# Side-chain changes in a nanobody against a bacterial tRNA-specific adenosine deaminase

The site on this bacterial tRNA-specific adenosine deaminase posed a problem of mixed chemistry. Its largely helical surface placed leucine, phenylalanine and alanine among glutamate, arginine and lysine, so a binder had to cover nonpolar patches while accommodating nearby charges. The binder was a 112-residue nanobody, numbered sequentially rather than by an antibody scheme. All structures and binding outcomes described here came from computational prediction, not measurement.

Target sequence: MSLDALTEPDRRWMKKALREAERAFEAGEVPVGAVVVQHDESGSDGDSKNGRSAGQSSDGRLVGRGQNRVEALDDPTAHAEMLALTAASETLGRRRLTDCTLYVTLEPCPMCAGALVQARLGRLVFGAFDEKAGAASTLYQIPQDERLNHRVEVTSGLEEERAAGLLQAFFQKQRA

Starting nanobody: EVQLVESGGGLVQAGGSLRLSCVASGIIISDHLLAWYRQPPGNERDWVATILKEPIAYADSVKGRFTVSRDNAKNTLYLQMNSLEPEDTATYYCWDWSNNIWGQGTLVTVSS

This is the structural model for those sequences.
Amino acid sequence: MSLDALTEPDRRWMKKALREAERAFEAGEVPVGAVVVQHDESGSDGDSKNGRSAGQSSDGRLVGRGQNRVEALDDPTAHAEMLALTAASETLGRRRLTDCTLYVTLEPCPMCAGALVQARLGRLVFGAFDEKAGAASTLYQIPQDERLNHRVEVTSGLEEERAAGLLQAFFQKQRA
Amino acid sequence: EVQLVESGGGLVQAGGSLRLSCVASGIIISDHLLAWYRQPPGNERDWVATILKEPIAYADSVKGRFTVSRDNAKNTLYLQMNSLEPEDTATYYCWDWSNNIWGQGTLVTVSS
């Protein structure tokens, strides 16, 4: 795994997404969590070759967070990604998120993958793969589809075992 | 730094019991999602049990025989294993899901 594909800030942000997933678990929701991070526009562009700490200058700013709330809101579209994107747009006062990365603990479904394209998201980082509905690698590659008017950079598998373990525990609890 | 250390493993006769402990140091685990896994000799690591504030779930192979618990005052996770069988022979690991930290493992050998 190259440092250019995954960085220490990426791991720290995914940890925050995992905390959101844990909260969803506690609330009786499918345990998916997401955060949206804006990379600094003011010239702190995170180039570690300048001797500045990559973690500080490329950490970015948390601008949105979400956890799965389908049951709480009686809304089948209230996925972690959708809530995090909405929060990020509100925080930034704009609808284009080209300078943002979404970290989400589970591979986006077709709805959420389409929302990433609609939001002009710069980068998606996801944890566990979704065998049933994954639309960023498994079943479809919607964020990467060249026929669409925007392409999202996708990194997969960050904290995969940990994210999948939480989902496994949730669904096994449902069967018990 | 942050460590999880399992203890309590050993040799036990079939039908016997053991209690495993997992002590955290360098971090407070009182509100963390914690799990036990085991790795039988020559096999992949298998999930055993998961706990948050209360036990969440157990693998089918251990239901009714194993109980996971925690003592937040001692910063410790436990696994009570009853009615042990030879197929329970494995190295047992605790896992702090919240920080993605594994212990080093404690060996349980169940003889017939």

Each design was made from, and compared with, the best one so far, called the baseline. The first baseline was the starting nanobody, which could not be placed reliably on the target.

## 1. Positions 56, 98 and 100

The first design had leucine in place of Ile56 in CDR2, with tyrosine in place of Ser98 and glycine in place of Asn100 in CDR3. Together these changes were predicted to be harmful and were dropped. Neither this design nor the baseline had a dependable binding position, so contacts offered no explanation.

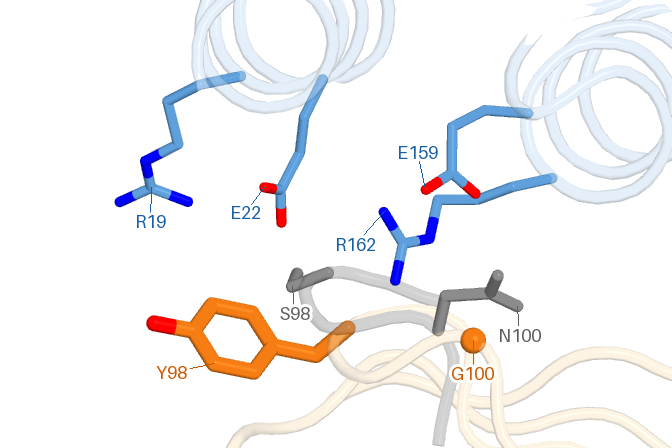
Tyrosine in place of Ser98 and glycine in place of Asn100 near target Arg19, Glu22, Glu159 and Arg162, with old side chains gray, new ones orange and target residues blue. Throughout, dashed lines are the polar contacts of just the one model drawn; the text follows the consensus of the predictions, so the two can differ.

## 2. Positions 33, 97 and 99

Asparagine in place of Leu33 in CDR1, with glutamine in place of Trp97 and serine in place of Asn99 in CDR3, was inferior by the score. Two hydrophobic side chains had become polar, but the placement stayed uncertain and no single change could be blamed. The baseline stood.

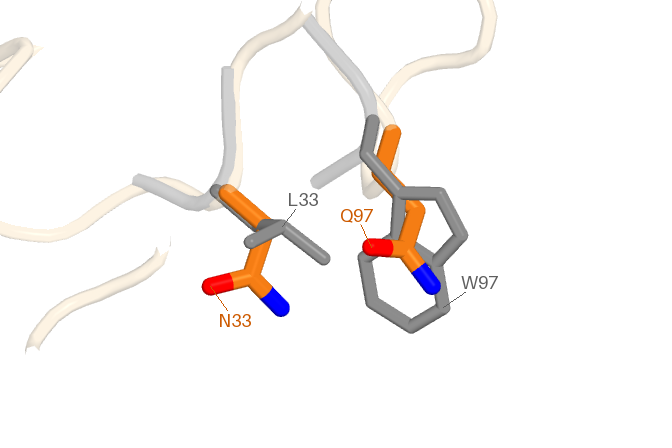
Glutamine in place of Trp97 and asparagine in place of Leu33, with the old binder overlaid on the new pose and no target residue close enough to draw.

## 3. Position 52

Arginine in place of Leu52 in CDR2 was predicted to be neutral. Where the leucine had no assignable contacts, the arginine formed salt bridges with target Glu22 and Glu26. The charges were complementary, but exposed ion pairs compete with water and may have gained little. Leucine was retained.

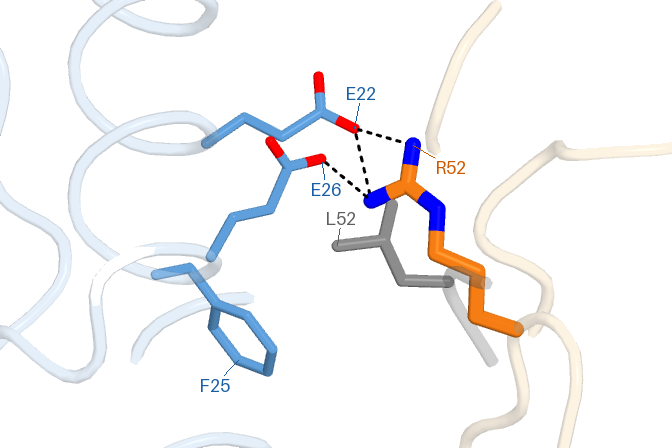
Arginine in place of Leu52, with target Glu22, Phe25 and Glu26.

## 4. Position 97

With tyrosine in place of Trp97, the nanobody was predicted to bind about as well as before. The binding position was unresolved with either aromatic residue, so the comparison said little about what this CDR3 position needed. The change was not kept.

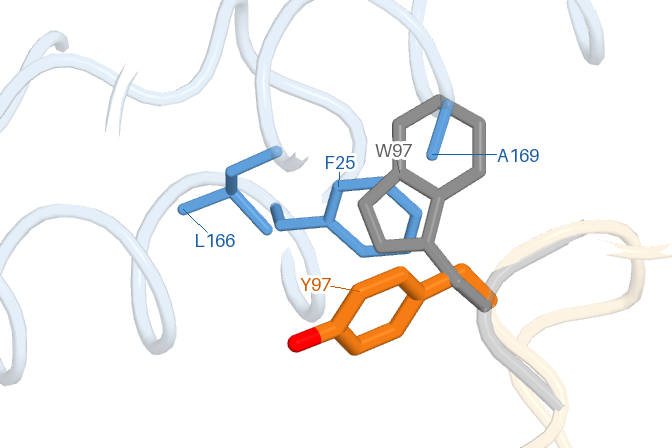
Tyrosine in place of Trp97 near target Phe25, Leu166 and Ala169, with the old binder overlaid on the new pose.

## 5. Position 33

Methionine in place of Leu33 was predicted to stabilize the complex. The previously unplaced nanobody now took up a defined position, with Met33 resting against target Phe25 and Leu166. Its flexible, unbranched side chain may have adapted more readily to this nonpolar patch. This design became the baseline.

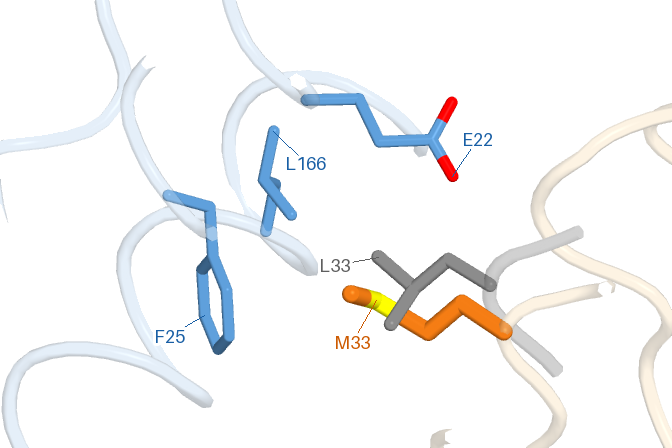
Methionine in place of Leu33, with target Glu22, Phe25 and Leu166.

## 6. Position 50

Lysine in place of Thr50 in CDR2 was predicted to be strongly deleterious. The threonine had sat against target Ala169, whereas with lysine the nanobody no longer had a reliable placement. A long, charged side chain probably could not fit so close to the helix or stay hydrated there. Thr50 remained.

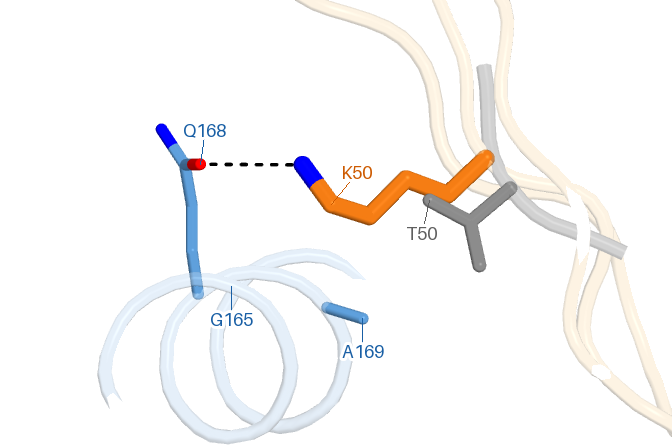
Lysine in place of Thr50, with target Gly165, Gln168 and Ala169.

## 7. Position 55

The design with isoleucine in place of Pro55 in CDR2 was predicted to bind much better. The proline had made no persistent contact, but the isoleucine lay against target Phe25, Glu26 and Lys173, taking over the Phe25 and Lys173 contacts from binder Ile56. Binder Lys53 gained packing and a salt bridge with Glu26, and framework Trp47 reached target Ala169, while binder Ala57 lost target Gln172.

The gain plausibly came both from a branched hydrocarbon meeting a nonpolar surface and from a loop able to shift once freed of proline. Ile55 joined Met33 in the baseline.

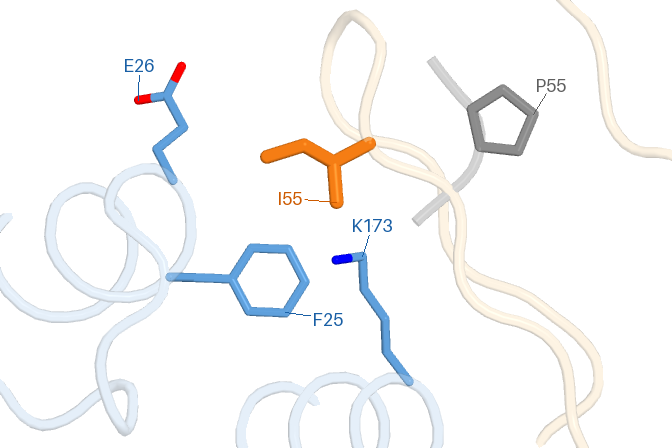
Isoleucine in place of Pro55 near target Phe25, Glu26 and Lys173, with the old binder overlaid on the new pose.

## 8. Position 98

Phenylalanine in place of Ser98 was predicted to be harmless, though of no benefit. The backbone hydrogen bond to target Arg162 survived and the ring added contacts with target Lys15 and Arg19, while binder Trp95 lost target Glu161. Covering these flexible, charged side chains apparently brought no net advantage, and serine stayed.

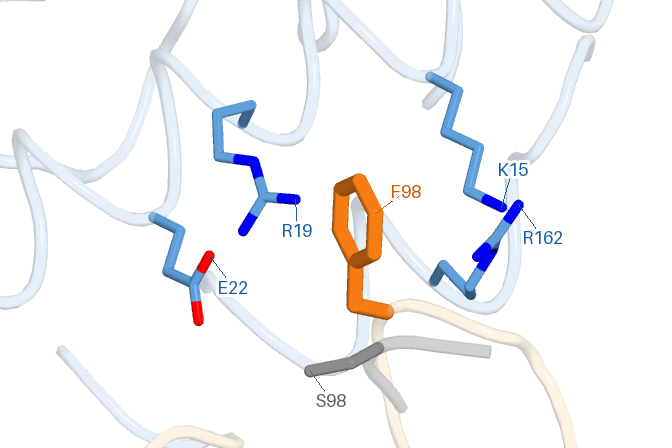
Phenylalanine in place of Ser98, with target Lys15, Arg19, Glu22 and Arg162.

## 9. Position 95

Asparagine in place of Trp95 in CDR3 was predicted to destabilize the complex. The tryptophan had covered target Glu161 and Arg162, while asparagine made no lasting contact. Binder Arg45, Trp47 and Asp60 gained contacts with target Glu161, Gly165 and Gln172, respectively, but CDR2 lost packing against target Glu26 and Lys173. The large ring seemed to help seat the whole nanobody, and it was retained.

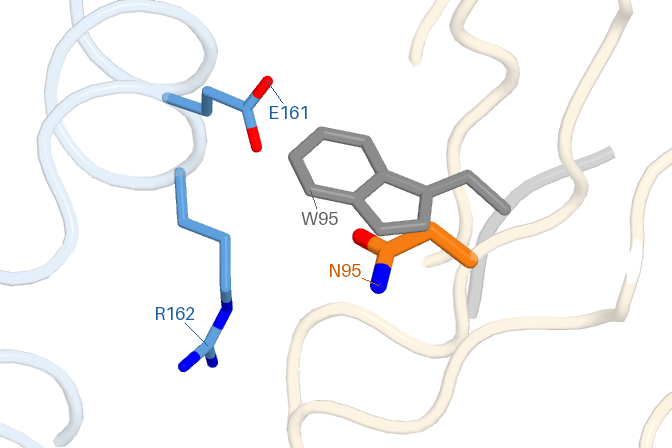
Asparagine in place of Trp95, with target Glu161 and Arg162.

## 10. Positions 33, 52 and 58

Glutamine in place of Met33, aspartate in place of Leu52 and glutamine in place of Tyr58 gave a design that was far inferior by the score. No dependable binding position remained. Met33 and Leu52 had both touched target Phe25, whereas Tyr58 in CDR2 had only grazed target Gln172. Losing that nonpolar cover and bringing a negative charge near target Glu26 were plausible causes, though not separable. The baseline was unchanged.

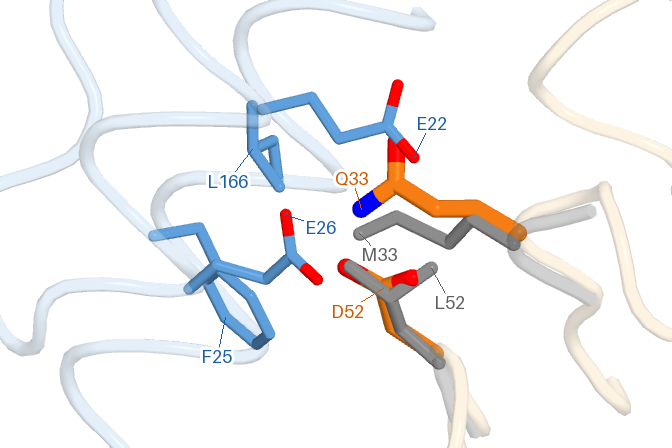
Glutamine in place of Met33 and aspartate in place of Leu52 near target Glu22, Phe25, Glu26 and Leu166, with the variant overlaid on the earlier pose.

## 11. Positions 33, 52 and 98

Leucine in place of Met33, phenylalanine in place of Leu52 and threonine in place of Ser98 were jointly predicted to be beneficial. The restored Leu33 kept the contact with target Phe25 but not Leu166. Phe52 added target Glu22 to the Phe25 and Glu26 contacts of its predecessor, and Thr98 preserved the backbone hydrogen bond to target Arg162.

Broader coverage by the aromatic ring was a possible explanation, but none of the changes was isolated. All three entered the baseline, showing that methionine was not required at position 33 in this setting.

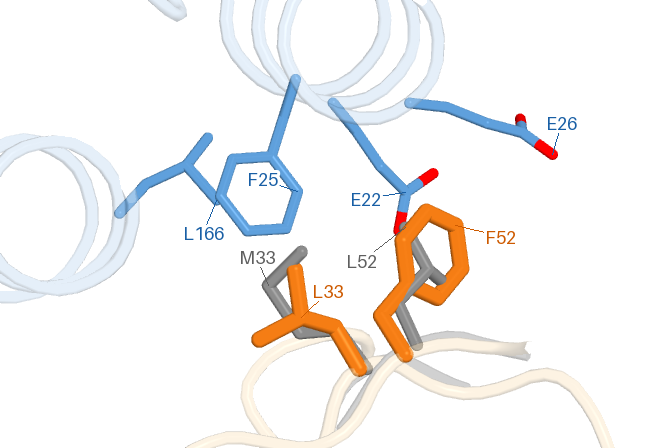
Phenylalanine in place of Leu52 and leucine in place of Met33, with target Glu22, Phe25, Glu26 and Leu166.

## 12. Positions 53, 58 and 97

A design with serine in place of Lys53, threonine in place of Tyr58 and histidine in place of Trp97 was predicted to bind much worse. Ser53 still touched target Glu26 but could not form the salt bridge, and position 58 remained marginal. His97 kept the tryptophan's contacts with target Leu18, Glu22, Arg162 and Leu166 and added a hydrogen bond to Glu22. Binder Thr98 gained contacts with target Arg19 and Glu22, while Trp95 lost target Glu161. The missing charge, the smaller ring or both may have outweighed the additions. The design was set aside.

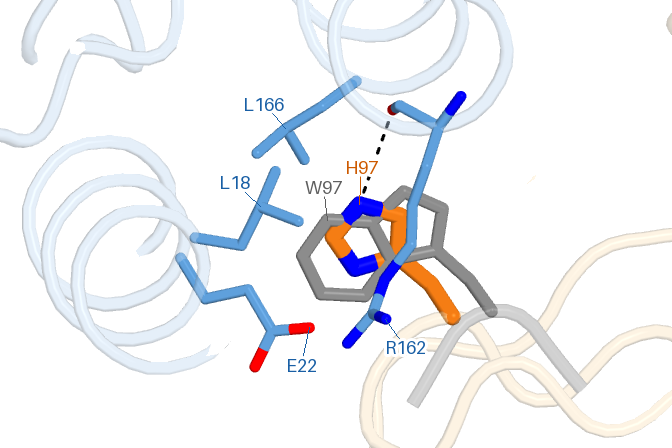
Histidine in place of Trp97, with target Leu18, Glu22, Arg162 and Leu166.

## 13. Position 52

Tyrosine in place of Phe52 was predicted to be harmful. The ring still met target Glu22, Phe25 and Glu26, and it gained a hydrogen bond to Glu26. The contacts therefore did not explain the decline, although the cost of stripping water from the hydroxyl might have contributed. Phenylalanine was kept.

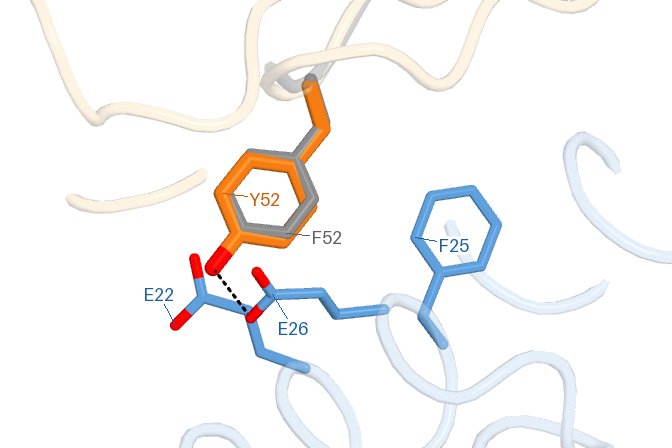
Tyrosine in place of Phe52, with target Glu22, Phe25 and Glu26.

## 14. Positions 95, 97 and 100

Glutamine in place of Trp95, asparagine in place of Trp97 and histidine in place of Asn100 were predicted to destabilize the complex severely. All three original residues had contacted target Arg162, and the tryptophans together had also covered Leu18, Glu22, Glu161 and Leu166. The new design could not be positioned reliably, probably because so much aromatic surface had gone at once. None of the changes was adopted.

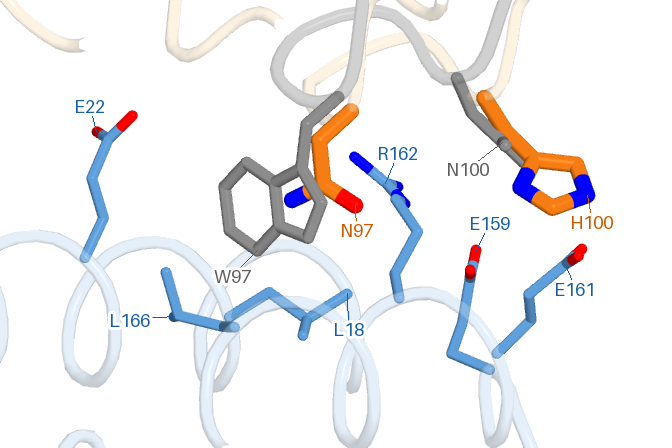
Asparagine in place of Trp97 and histidine in place of Asn100 near target Leu18, Glu22, Glu159, Glu161, Arg162 and Leu166, with the variant overlaid on the earlier pose.

## 15. Positions 52, 57 and 95

The combination of arginine in place of Phe52, valine in place of Ala57 and tyrosine in place of Trp95 was predicted to be highly deleterious. Arg52 formed salt bridges with target Glu22 and Glu26 and still touched Phe25. Val57 kept target Lys173 but traded Ala169 for Gln172, and Tyr95 lost target Glu161 and only brushed Arg162. Binder Tyr58 and Asp60 gained hydrogen bonds to Gln172, and Leu33 reached Glu22. The new polar interactions apparently failed to offset the disturbed packing, although no one change could be singled out. The baseline held.

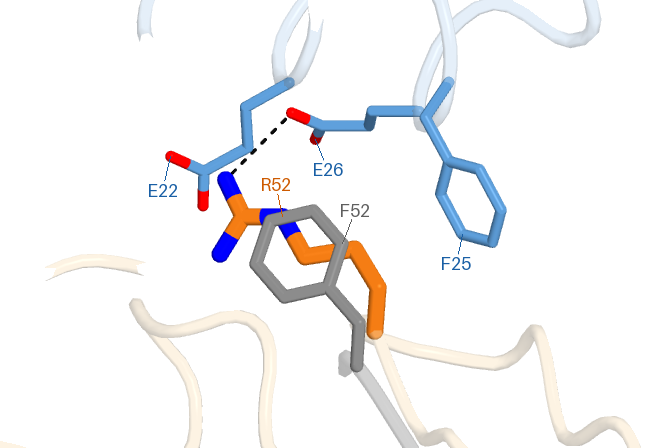
Arginine in place of Phe52, with target Glu22, Phe25 and Glu26.

## 16. Position 33

With glutamine in place of Leu33, the design was far inferior by the score. The side chain gave up its contact with target Phe25 for a hydrogen bond to target Glu22. Since glutamine is similar in size to both leucine and methionine, its polarity was the likelier problem. Leu33 stayed.

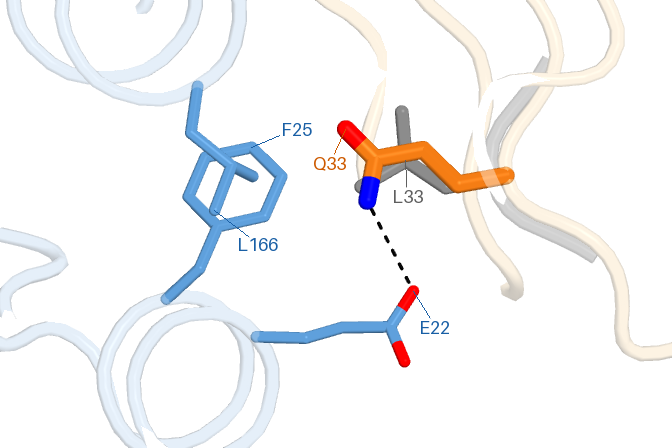
Glutamine in place of Leu33, with target Glu22, Phe25 and Leu166.

## 17. Position 57

Glycine in place of Ala57 in CDR2 was predicted to be very harmful. The alanine had fitted against target Ala169 and Lys173, whereas glycine kept only a faint contact with Lys173. Removing the methyl group probably left a gap and may also have loosened the backbone. Alanine was retained.

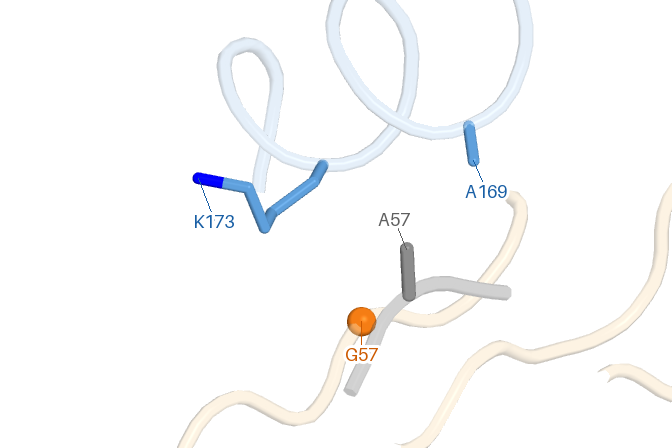
Glycine in place of Ala57, with target Ala169 and Lys173.

## 18. Position 97

Phenylalanine in place of Trp97 was predicted to make the nanobody bind much worse. The ring still reached target Leu18, Glu22, Arg162 and Leu166, and the hydrogen bond from its own backbone to Arg162 persisted. However, the side-chain hydrogen bond to the Arg162 backbone disappeared, and binder Trp95 lost target Glu161. Histidine had kept that bond in design 12 yet fared poorly amid other changes, so tryptophan may have been favored for combining a donor with a large ring. The change was rejected.

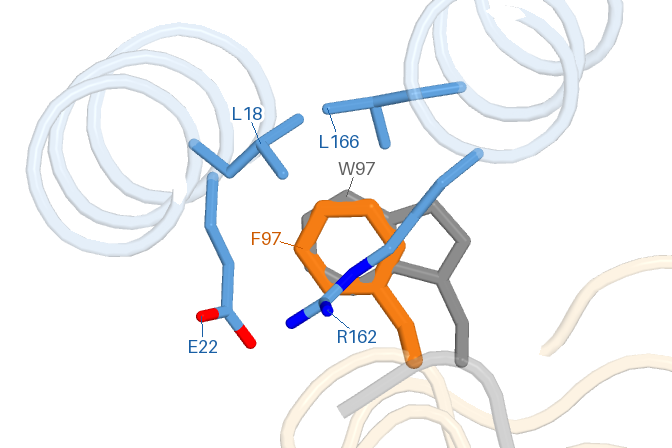
Phenylalanine in place of Trp97, with target Leu18, Glu22, Arg162 and Leu166.

## The final design and the preferences of the site

Design 11 was the best overall. It was predicted to bind far better than the starting nanobody, through a confidently modelled interface. Its net changes were phenylalanine in place of Leu52, isoleucine in place of Pro55 and threonine in place of Ser98.

Final nanobody: EVQLVESGGGLVQAGGSLRLSCVASGIIISDHLLAWYRQPPGNERDWVATIFKEIIAYADSVKGRFTVSRDNAKNTLYLQMNSLEPEDTATYYCWDWTNNIWGQGTLVTVSS

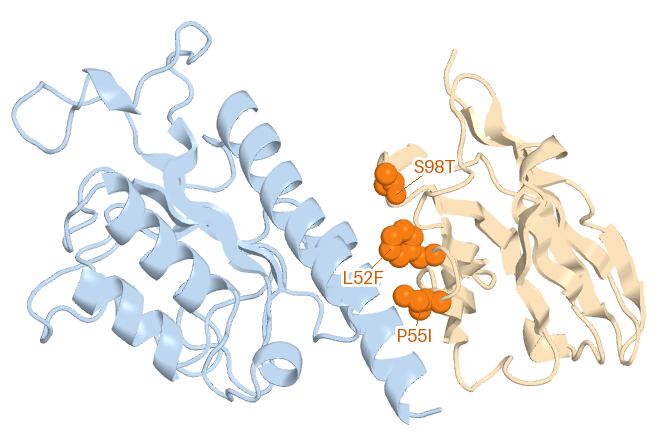
The whole final complex, with the target pale blue, the binder pale orange and the side chains that differ from the start as orange spheres.

The predictions favored nonpolar cover for target Phe25, supplied by leucine or methionine at binder position 33, phenylalanine at 52 and isoleucine at 55. Lys53 complemented this cluster with a salt bridge to target Glu26, although its contribution was never tested alone. Around target Ala169, they favored the compact Thr50 and Ala57, with framework Trp47 alongside. In CDR3 they favored tryptophan at both 95 and 97, the first over target Glu161 and Arg162, and the second spanning Leu18 to Leu166 while hydrogen bonding to the Arg162 backbone. Binder Asn100 also touched Arg162, and position 98, which bonded through its backbone, tolerated varied side chains.

The changes to avoid were a polar residue at 33, lysine at 50, tyrosine at 52, glycine at 57 and smaller substitutes for either CDR3 tryptophan. Despite the many charges on this target, extra hydrogen bonds and salt bridges did not by themselves improve predicted binding, and the favored designs preserved close nonpolar packing.